Designing an antibody Fv against ribosomal protein bS6

The target, small ribosomal subunit protein bS6 from Candidatus Nealsonbacteria: MKNYQLAVLADPDIVDESAEEIKNKIIASVQNEGGLVISSSKTEKRKLGHPIKGKISAFFFALDISFDPKKISQIKSNLNSEKSILRCMIIIKEMTEERPGKIEAPQKDPEEKKVELEKMDEKIDEILQ

The starting Fv: VH: QVQLVQSGAEVKKPGASVKVSCKASGYTFKRYLEHWVRQAPGQRLEWMGDILGKHVFVGYNQKFKGRVTITRDTSASTAYMELSSLRSEDTAVYYCARNYGLTVHSWGQGTLVTVSS VL: DIVMTQSPLSLPVTPGEPASISCRSRQSLLDYDGYILLAWYLQKPGQSPQLLIYKASNRASGVPDRFSGSGSGTDFTLKISRVEAEDVGVYYCFQSFQFPRTFGGGTKLEIK

Predicted complex (target, then binder):
């Protein structure tokens, strides 16, 4: 299990309650796969710094989760395939409490993977006003 | 006004499958979540599942694991629920409904499915 | 699964008198945005269910103001301030907080 932030931008043209249902279904998917939702931001409609799929605003929320790193890319892929999702981003969170002296096998840890996720975090700051 | 019109009653034998349709009107179908709920004679209401999209956006009650499939055709404003490997215990009225207020809101008229040998 | 327990199972009422129906959940129904995801339905004889109350205390459109919902966390109450003959049927509570979504066992309101 690793800590992630899952940041989601949803189609601004859906109804507010469907944006809440989107969040609730993502939470359920995390839980069904053995993950834990640590916290959630409020769902808010935000202006975008640059258009995404022709939209200049989006519903935005972020979830802090503990989740299996082998499964995290499937959630991102599933969300990015949905028409109501403009963008889904995964950000690595600090892992201090997950390391009581036990080392996860593997992280031969591709530095390229860490770099990519850090770049996406910077991209969130650019996307949102 | 929101309307959900379901397909007609069906009689099936054990082991068969049934597919119930639900045609929506009076709202932008693709923007709302749709529920399926059933009620066996004399029993409580039972949530079967819902749909707002694909994959993560389709939810099922594990009681029906592997037997229920919920789909929709957004161009036809129609939702479908298919229940396979029917048993006599599946005799029930099956409802579709639109989500609103973060709950099951506007209900279809119901579809009686009778499973008998 | 969140078990939803209703009481009483049967509620005979004299017309014009108040009625109160209890629903208890085994877990809190408060979501991350502060909504209490509890609803109440009435199923009149031979009809589809109809929504009365959503988010614990909000009346659905067209529902008379003699119906009110209250509660927090795990304990919820539906009140009818003055029962009318048209109120006969089975009342269900419902949680939409956790999958699978679950109904209570029902409370049959009858005119005595």
């Amino acid at each position: 299990m690793k800590n992630y932030q899952l940041a989601v931008l949803a189609d601004p043209d859906i109804v507010d309650e469907s944006a809440e249902e989107i969040k609730n279904k993502i939470i359920a998917s995390v839980q069904n796969e053995g993950g834990l939702v640590i916290s959630s931001s409020k769902t808010e409609k935000r202006k975008l710094g640059h258009p995404i799929k022709g939209k200049i605003s989006a519903f935005f929320f972020a979830l802090d989760i503990s989740f299996d790193p082998k499964k995290i890319s499937q959630i991102k892929s599933n969300l990015n395939s949905e028409k109501s999702i403009l963008r889904c981003m995964i950000i690595i969170k600090e892992m201090t409490e997950e390391r009581p002296g036990k080392i996860e096998a593997p992280q031969k840890d591709p530095e390229e993977k860490k770099v990519e996720l850090e770049k996406m975090d910077e991209k969130i700051d650019e996307i949102l006003q | 006004q929101v309307q959900l019109v379901q397909s007609g009653a069906e009689v099936k034998k054990p082991g068969a499958s049934v597919k119930v349709s639900c045609k929506a009107s009076g709202y932008t179908f693709k923007r709302y979540l749709e529920h399926w709920v059933r009620q066996a004679p004399g029993q409580r209401l039972e949530w079967m599942g819902d749909i707002l999209g694909k994959h993560v956006f389709v939810g099922y009650n594990q009681k029906f694991k592997g037997r229920v499939t919920i789909t929709r055709d957004t161009s036809a404003s129609t939702a479908y629920m298919e229940l396979s490997s029917l048993r006599s215990e599946d005799t029930a009225v099956y409802y579709c409904a639109r989500n609103y207020g973060l709950t099951v809101h506007s209900w279809g008229q119901g579809t009686l499915v009778t499973v008998s040998s | 699964d969140i078990v939803m327990t209703q009481s009483p199972l049967s509620l005979p009422v004299t017309p014009g008198e108040p009625a109160s129906i209890s629903c208890r959940s085994r877990q809190s129904l408060l979501d991350y945005d502060g909504y209490i995801l509890l609803a109440w339905y009435l199923q009149k004889p031979g009809q589809s269910p109809q929504l009365l109350i959503y988010k614990a205390s909000n009346r659905a459109s067209g529902v008379p103001d003699r119906f009110s919902g209250s509660g927090s966390g795990t304990d919820f109450t539906l009140k009818i301030s003055r029962v009318e003959a048209e109120d006969v049927g089975v009342y269900y509570c419902f949680q939409s907080f956790q999958f699978p979504r679950t109904f209570g066992g029902g409370t049959k309101l009858e005119i005595k």

The site centred on a target helix bearing acidic E17, E20 and E21, basic K23 and K25, and hydrophobic I22, I27 and A28. Around it lay loops near D13 and E82 and a strand carrying V37 and S40.

Binder residues are marked VH or VL and numbered sequentially along each chain; unmarked residues are the target's. All structures and binding changes here were computed, not observed.

Step 1. Swapping in VH F57Y + VL Y32L left a far weaker predicted binder. It could not be placed reliably on the target. VH F57 had nestled against I22, L79 and I85, where a hydroxyl may be unwelcome, while VL Y32 had hydrogen-bonded to the V37 backbone, which a leucine side chain cannot do.

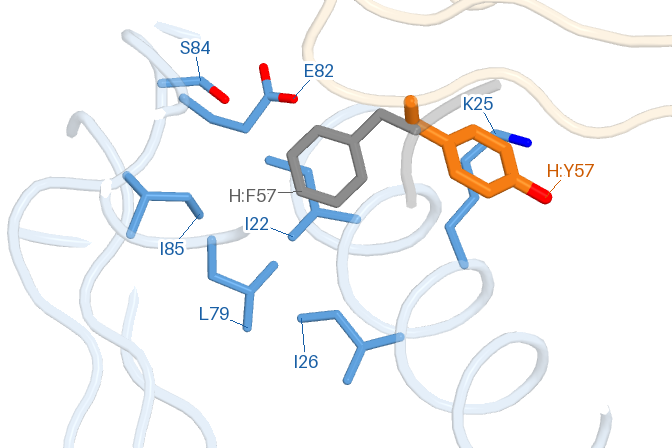
VH F57Y overlaid on the earlier pose, with the old side chain gray, the new one orange, and target residues including I22, L79 and I85 blue. Each close-up shows one of several predicted models, with close polar atoms joined by dashes; the discussion ignores those that don't recur across predictions.

Step 2. VH L102I + VL Y35F was worth a look because it severely impaired predicted binding. No dependable pose emerged. VH L102 had rested on E17, E20 and E21, and isoleucine, branching nearer the backbone, may have fitted poorly. VL Y35 had no lasting target contact to lose.

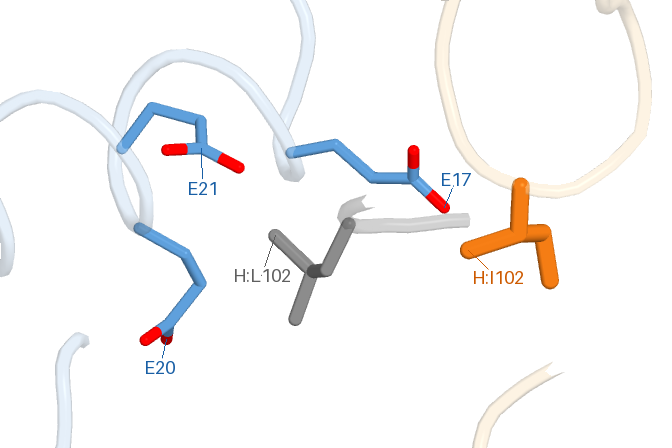
VH L102I on the earlier pose, beside E17, E20 and E21.

Step 3. Carrying VH N99Y + VH G101L, the Fv was predicted to bind far more weakly than the start. Its position became uncertain. VH N99 had hydrogen-bonded to E21, and the VH G101 backbone to E17; the larger pair may have disturbed this close approach.

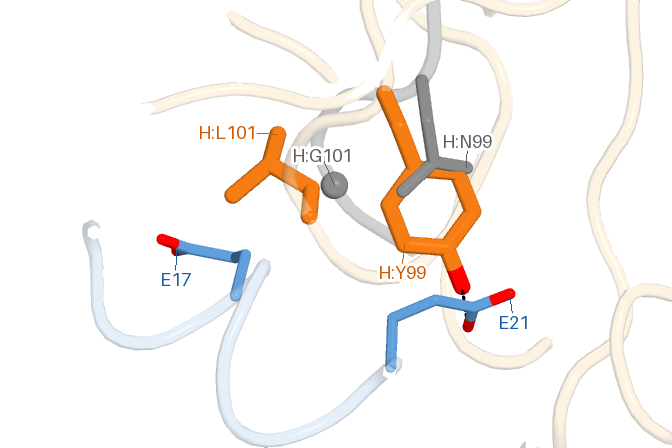
VH N99Y + VH G101L with E17 and E21.

Step 4. With VH F57V + VL F99Y, modelled binding was badly compromised. No pose was convincing. Valine probably could not span the hydrophobic patch under VH F57, while tyrosine added a polar group where VL F99 had met K25 and A28.

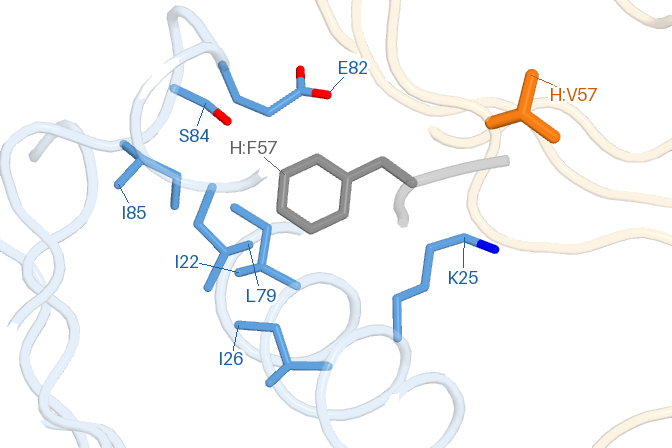
VH F57V on the earlier pose, near I22, L79 and I85.

Step 5. Once VH R31K + VH G101K was made, the Fv was predicted to bind better. VH K31 gave up arginine's contacts with D13, kept I14 and reached V15. Both positions retained their backbone hydrogen bonds, to S18 and E17 respectively. Elsewhere, VH K54 traded its bond to E82 for a salt bridge with D11, and VH F57 left L79 and I85. Extra positive charge plausibly suited this acidic surface, though neither swap was tested alone. Both were carried forward.

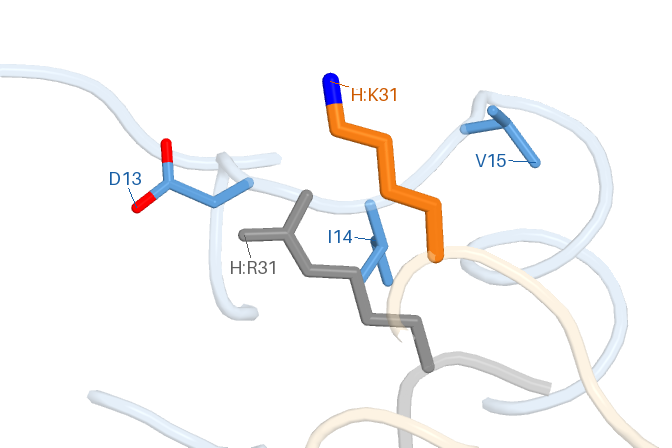
VH R31K with D13, I14 and V15.

Step 6. Swapping in VH F57L + VL Y32S left a weaker predicted binder than the best design so far. VH L57 kept I22, K25 and E82 but lost S84. VL S32 hydrogen-bonded to K23 and S40, whereas tyrosine had covered I27, V37 and S40. The new bonds apparently did not make up for the lost rings.

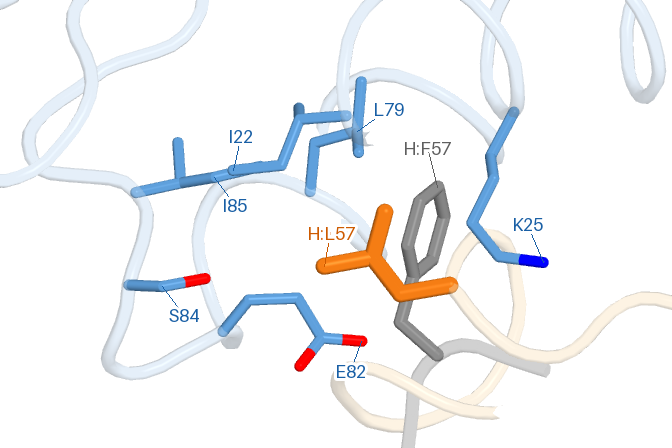
VH F57L near I22, K25 and S84, with the old binder laid onto the new pose.

Step 7. VH L33P + VH K54R deserved attention because it sharply reduced predicted binding. The complex had no reliable arrangement. VH L33 had touched S18 and E21, and VH K54 had formed salt bridges with D11 and D13. Since arginine keeps the charge, proline's backbone constraint was the likelier, though unproven, cause.

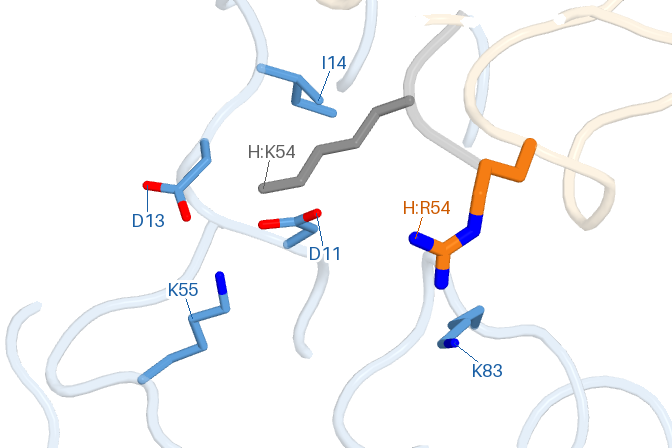
VH K54R on the earlier pose, near D11, D13 and K55.

Step 8. Carrying VH L33N + VH H55N, the Fv was a far weaker predicted binder than the best design so far. VH N33 hydrogen-bonded to S18 but lost E21. VH H55 had bonded to D11 and leaned on K83 and S84, whereas asparagine held nothing steadily. The VH K54 bridge to D11 also went, suggesting a loosened grip on the target's loops.

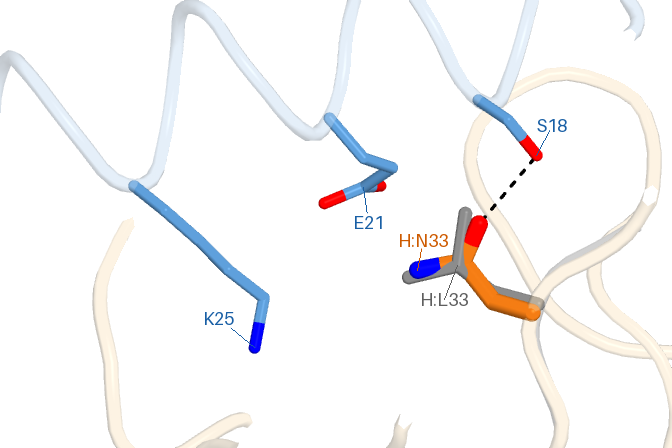
VH L33N with S18, E21 and K25.

Step 9. With VH H55P + VH F57L, computed binding was heavily compromised. VH P55 only grazed E82, losing histidine's contacts, and VH L57 again missed S84. VH K54 regained its backbone bond to E82 but lost its bridges to D11 and D13, apparently a poor exchange.

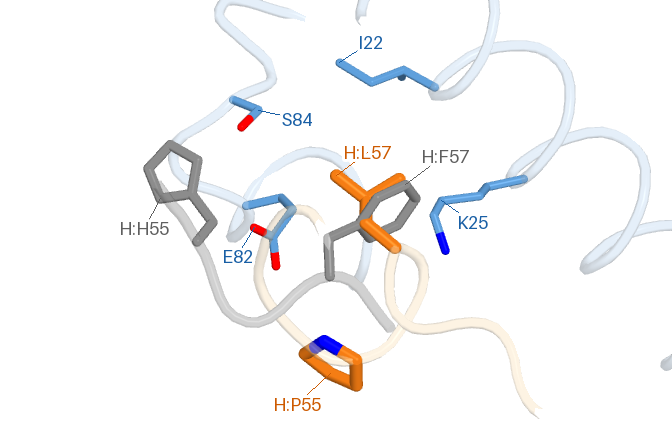
VH H55P + VH F57L near I22, K25, E82 and S84, with the old binder laid onto the new pose.

Step 10. Once VH H55L + VL R101Y was made, the Fv was expected to bind much worse. Its placement was unresolved. Leucine could not reproduce the VH H55 hydrogen bond to D11, nor tyrosine the VL R101 salt bridge to E21, so both acids presumably lost a partner.

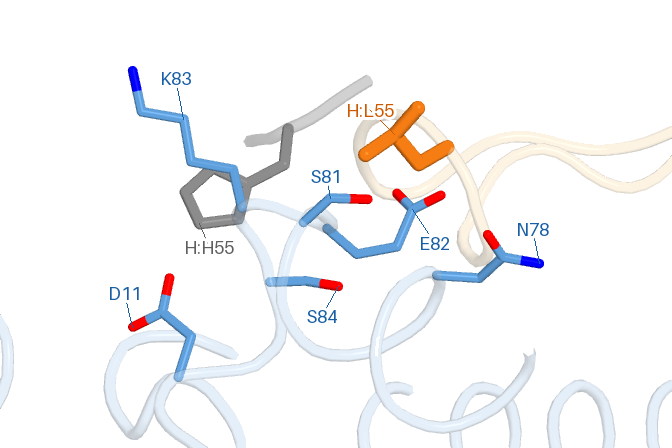
VH H55L on the earlier pose, near D11, K83 and S84.

Step 11. Swapping in VH D50Y + VH L102I left a much weaker predicted binder. VH D50 had formed a salt bridge with K25; tyrosine merely brushed E21 and K25. VH I102 kept E20 but lost E17 and E21, and VH N99 no longer rested against E21.

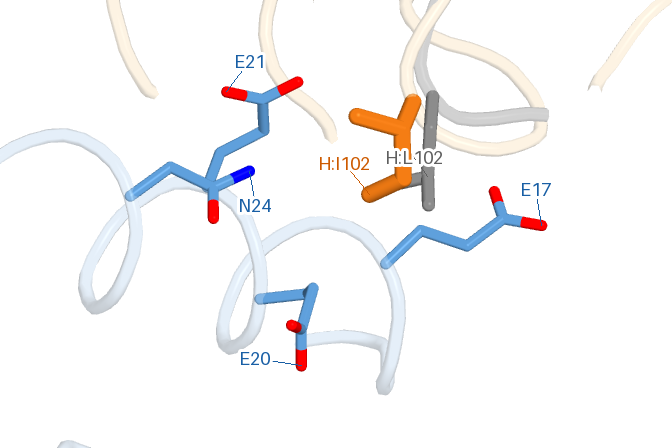
VH L102I with E17, E20, E21 and N24.

Step 12. VH L33F + VH L102F was worth a look because it improved predicted binding. VH F33 kept S18 and E21 and extended to I22 and K25, plausibly burying more of the helix. VH F102 touched only E20, and VH N99 lost its E21 contact. Similar losses accompanied step 11, hinting that the broken salt bridge mattered there. Neither phenylalanine was tested alone, and both were carried forward.

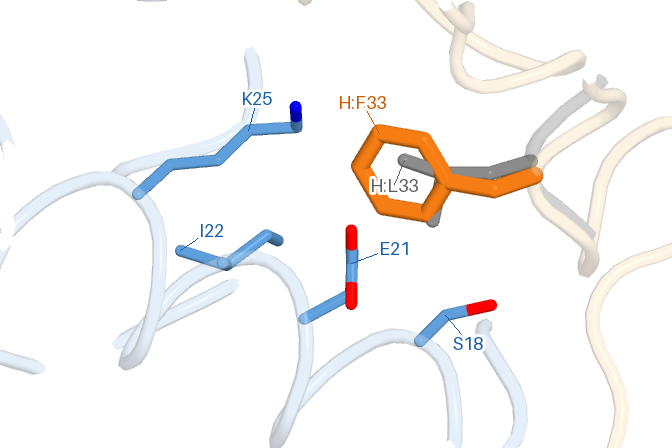
VH L33F with S18, E21, I22 and K25.

Step 13. Carrying VL Y32S + VL R101V, the Fv was a weaker predicted binder than the best design so far. VL S32 hydrogen-bonded to S40 but abandoned I27 and V37, and VL V101 lost the salt bridge to E21. A hydrogen bond from VH N99 to E21 appeared, seemingly too little compensation.

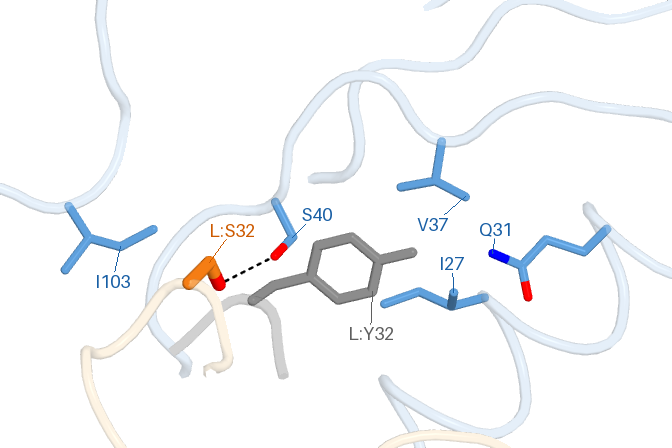
VL Y32S with I27, V37 and S40.

Step 14. With VH L52Y + VH K101D, modelled binding was severely compromised. No trustworthy pose was found. Tyrosine may have crowded the spot where VH L52 met I14, and aspartate probably faced repulsion from E17, which VH K101 had lightly touched.

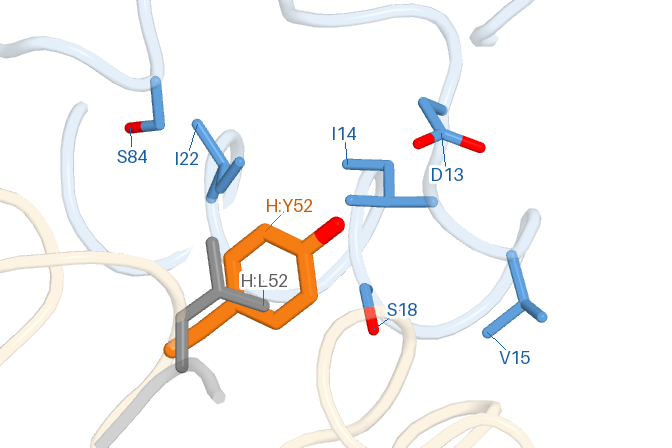
VH L52Y on the earlier pose, near I14, S18 and I22.

Step 15. Once VH Y32P + VH F102L was made, the Fv was predicted to bind far worse. Its pose was again uncertain. VH Y32 had lain against V15, and VH F102 against E20. Earlier designs had accommodated VH L102, so suspicion fell on proline, which removed a ring and may have bent the loop.

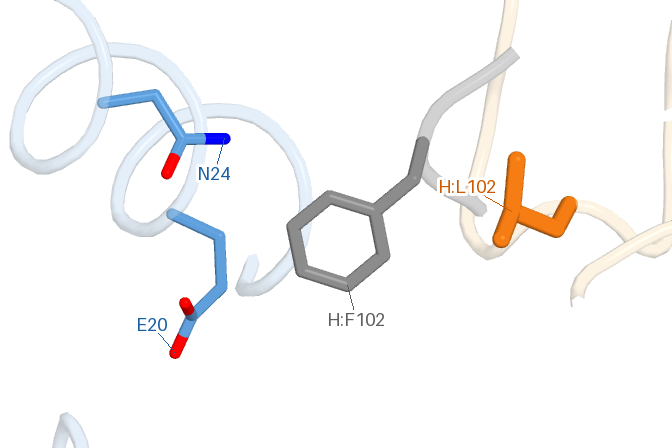
VH F102L on the earlier pose, beside E20 and N24.

Step 16. Swapping in VH F33R + VH V58W left a far weaker predicted binder. It found no clear seat on the target. Arginine put positive charge where VH F33 had covered I22 and K25, and tryptophan added bulk where VH V58 had skimmed K25. Either could have been responsible.

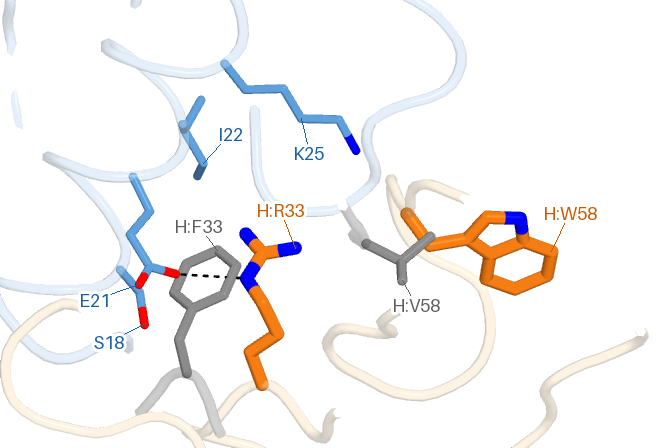
VH F33R + VH V58W with S18, E21, I22 and K25.

The best design overall came from step 12. It carried VH R31K + VH L33F + VH G101K + VH L102F and was predicted to bind far better than the start.

Its sequence: VH: QVQLVQSGAEVKKPGASVKVSCKASGYTFKKYFEHWVRQAPGQRLEWMGDILGKHVFVGYNQKFKGRVTITRDTSASTAYMELSSLRSEDTAVYYCARNYKFTVHSWGQGTLVTVSS VL: DIVMTQSPLSLPVTPGEPASISCRSRQSLLDYDGYILLAWYLQKPGQSPQLLIYKASNRASGVPDRFSGSGSGTDFTLKISRVEAEDVGVYYCFQSFQFPRTFGGGTKLEIK

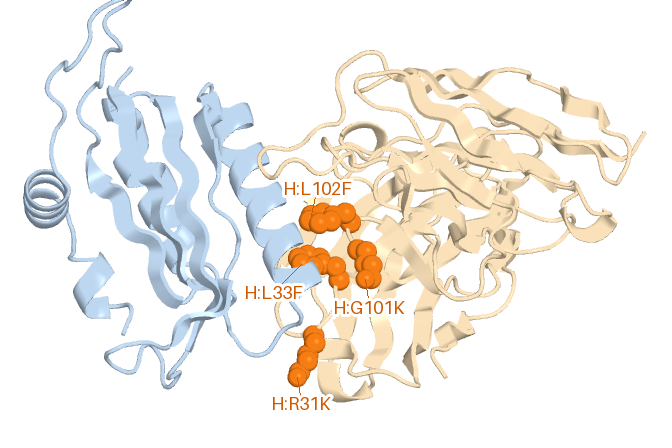
The final complex, with the target pale blue, the binder pale orange and the changed side chains as orange spheres.

Because every swap came paired, preferences at single positions remain inferences. The predictions favored aromatic rings along the helix and strand: VH F33 and VH F57 over I22 and K25, VH F102 at E20, VL F99 by A28, and VL Y32 across I27 and V37. Around these they favored complementary polar partners: lysines at VH 30, 31 and 54 for the D11–D13 loop, VH H55 for D11, VH D50 for K25, and VL R101 for E21. They disfavored designs that shrank those rings, removed those partners, put proline in the VH contact loops, or brought an acid near E17.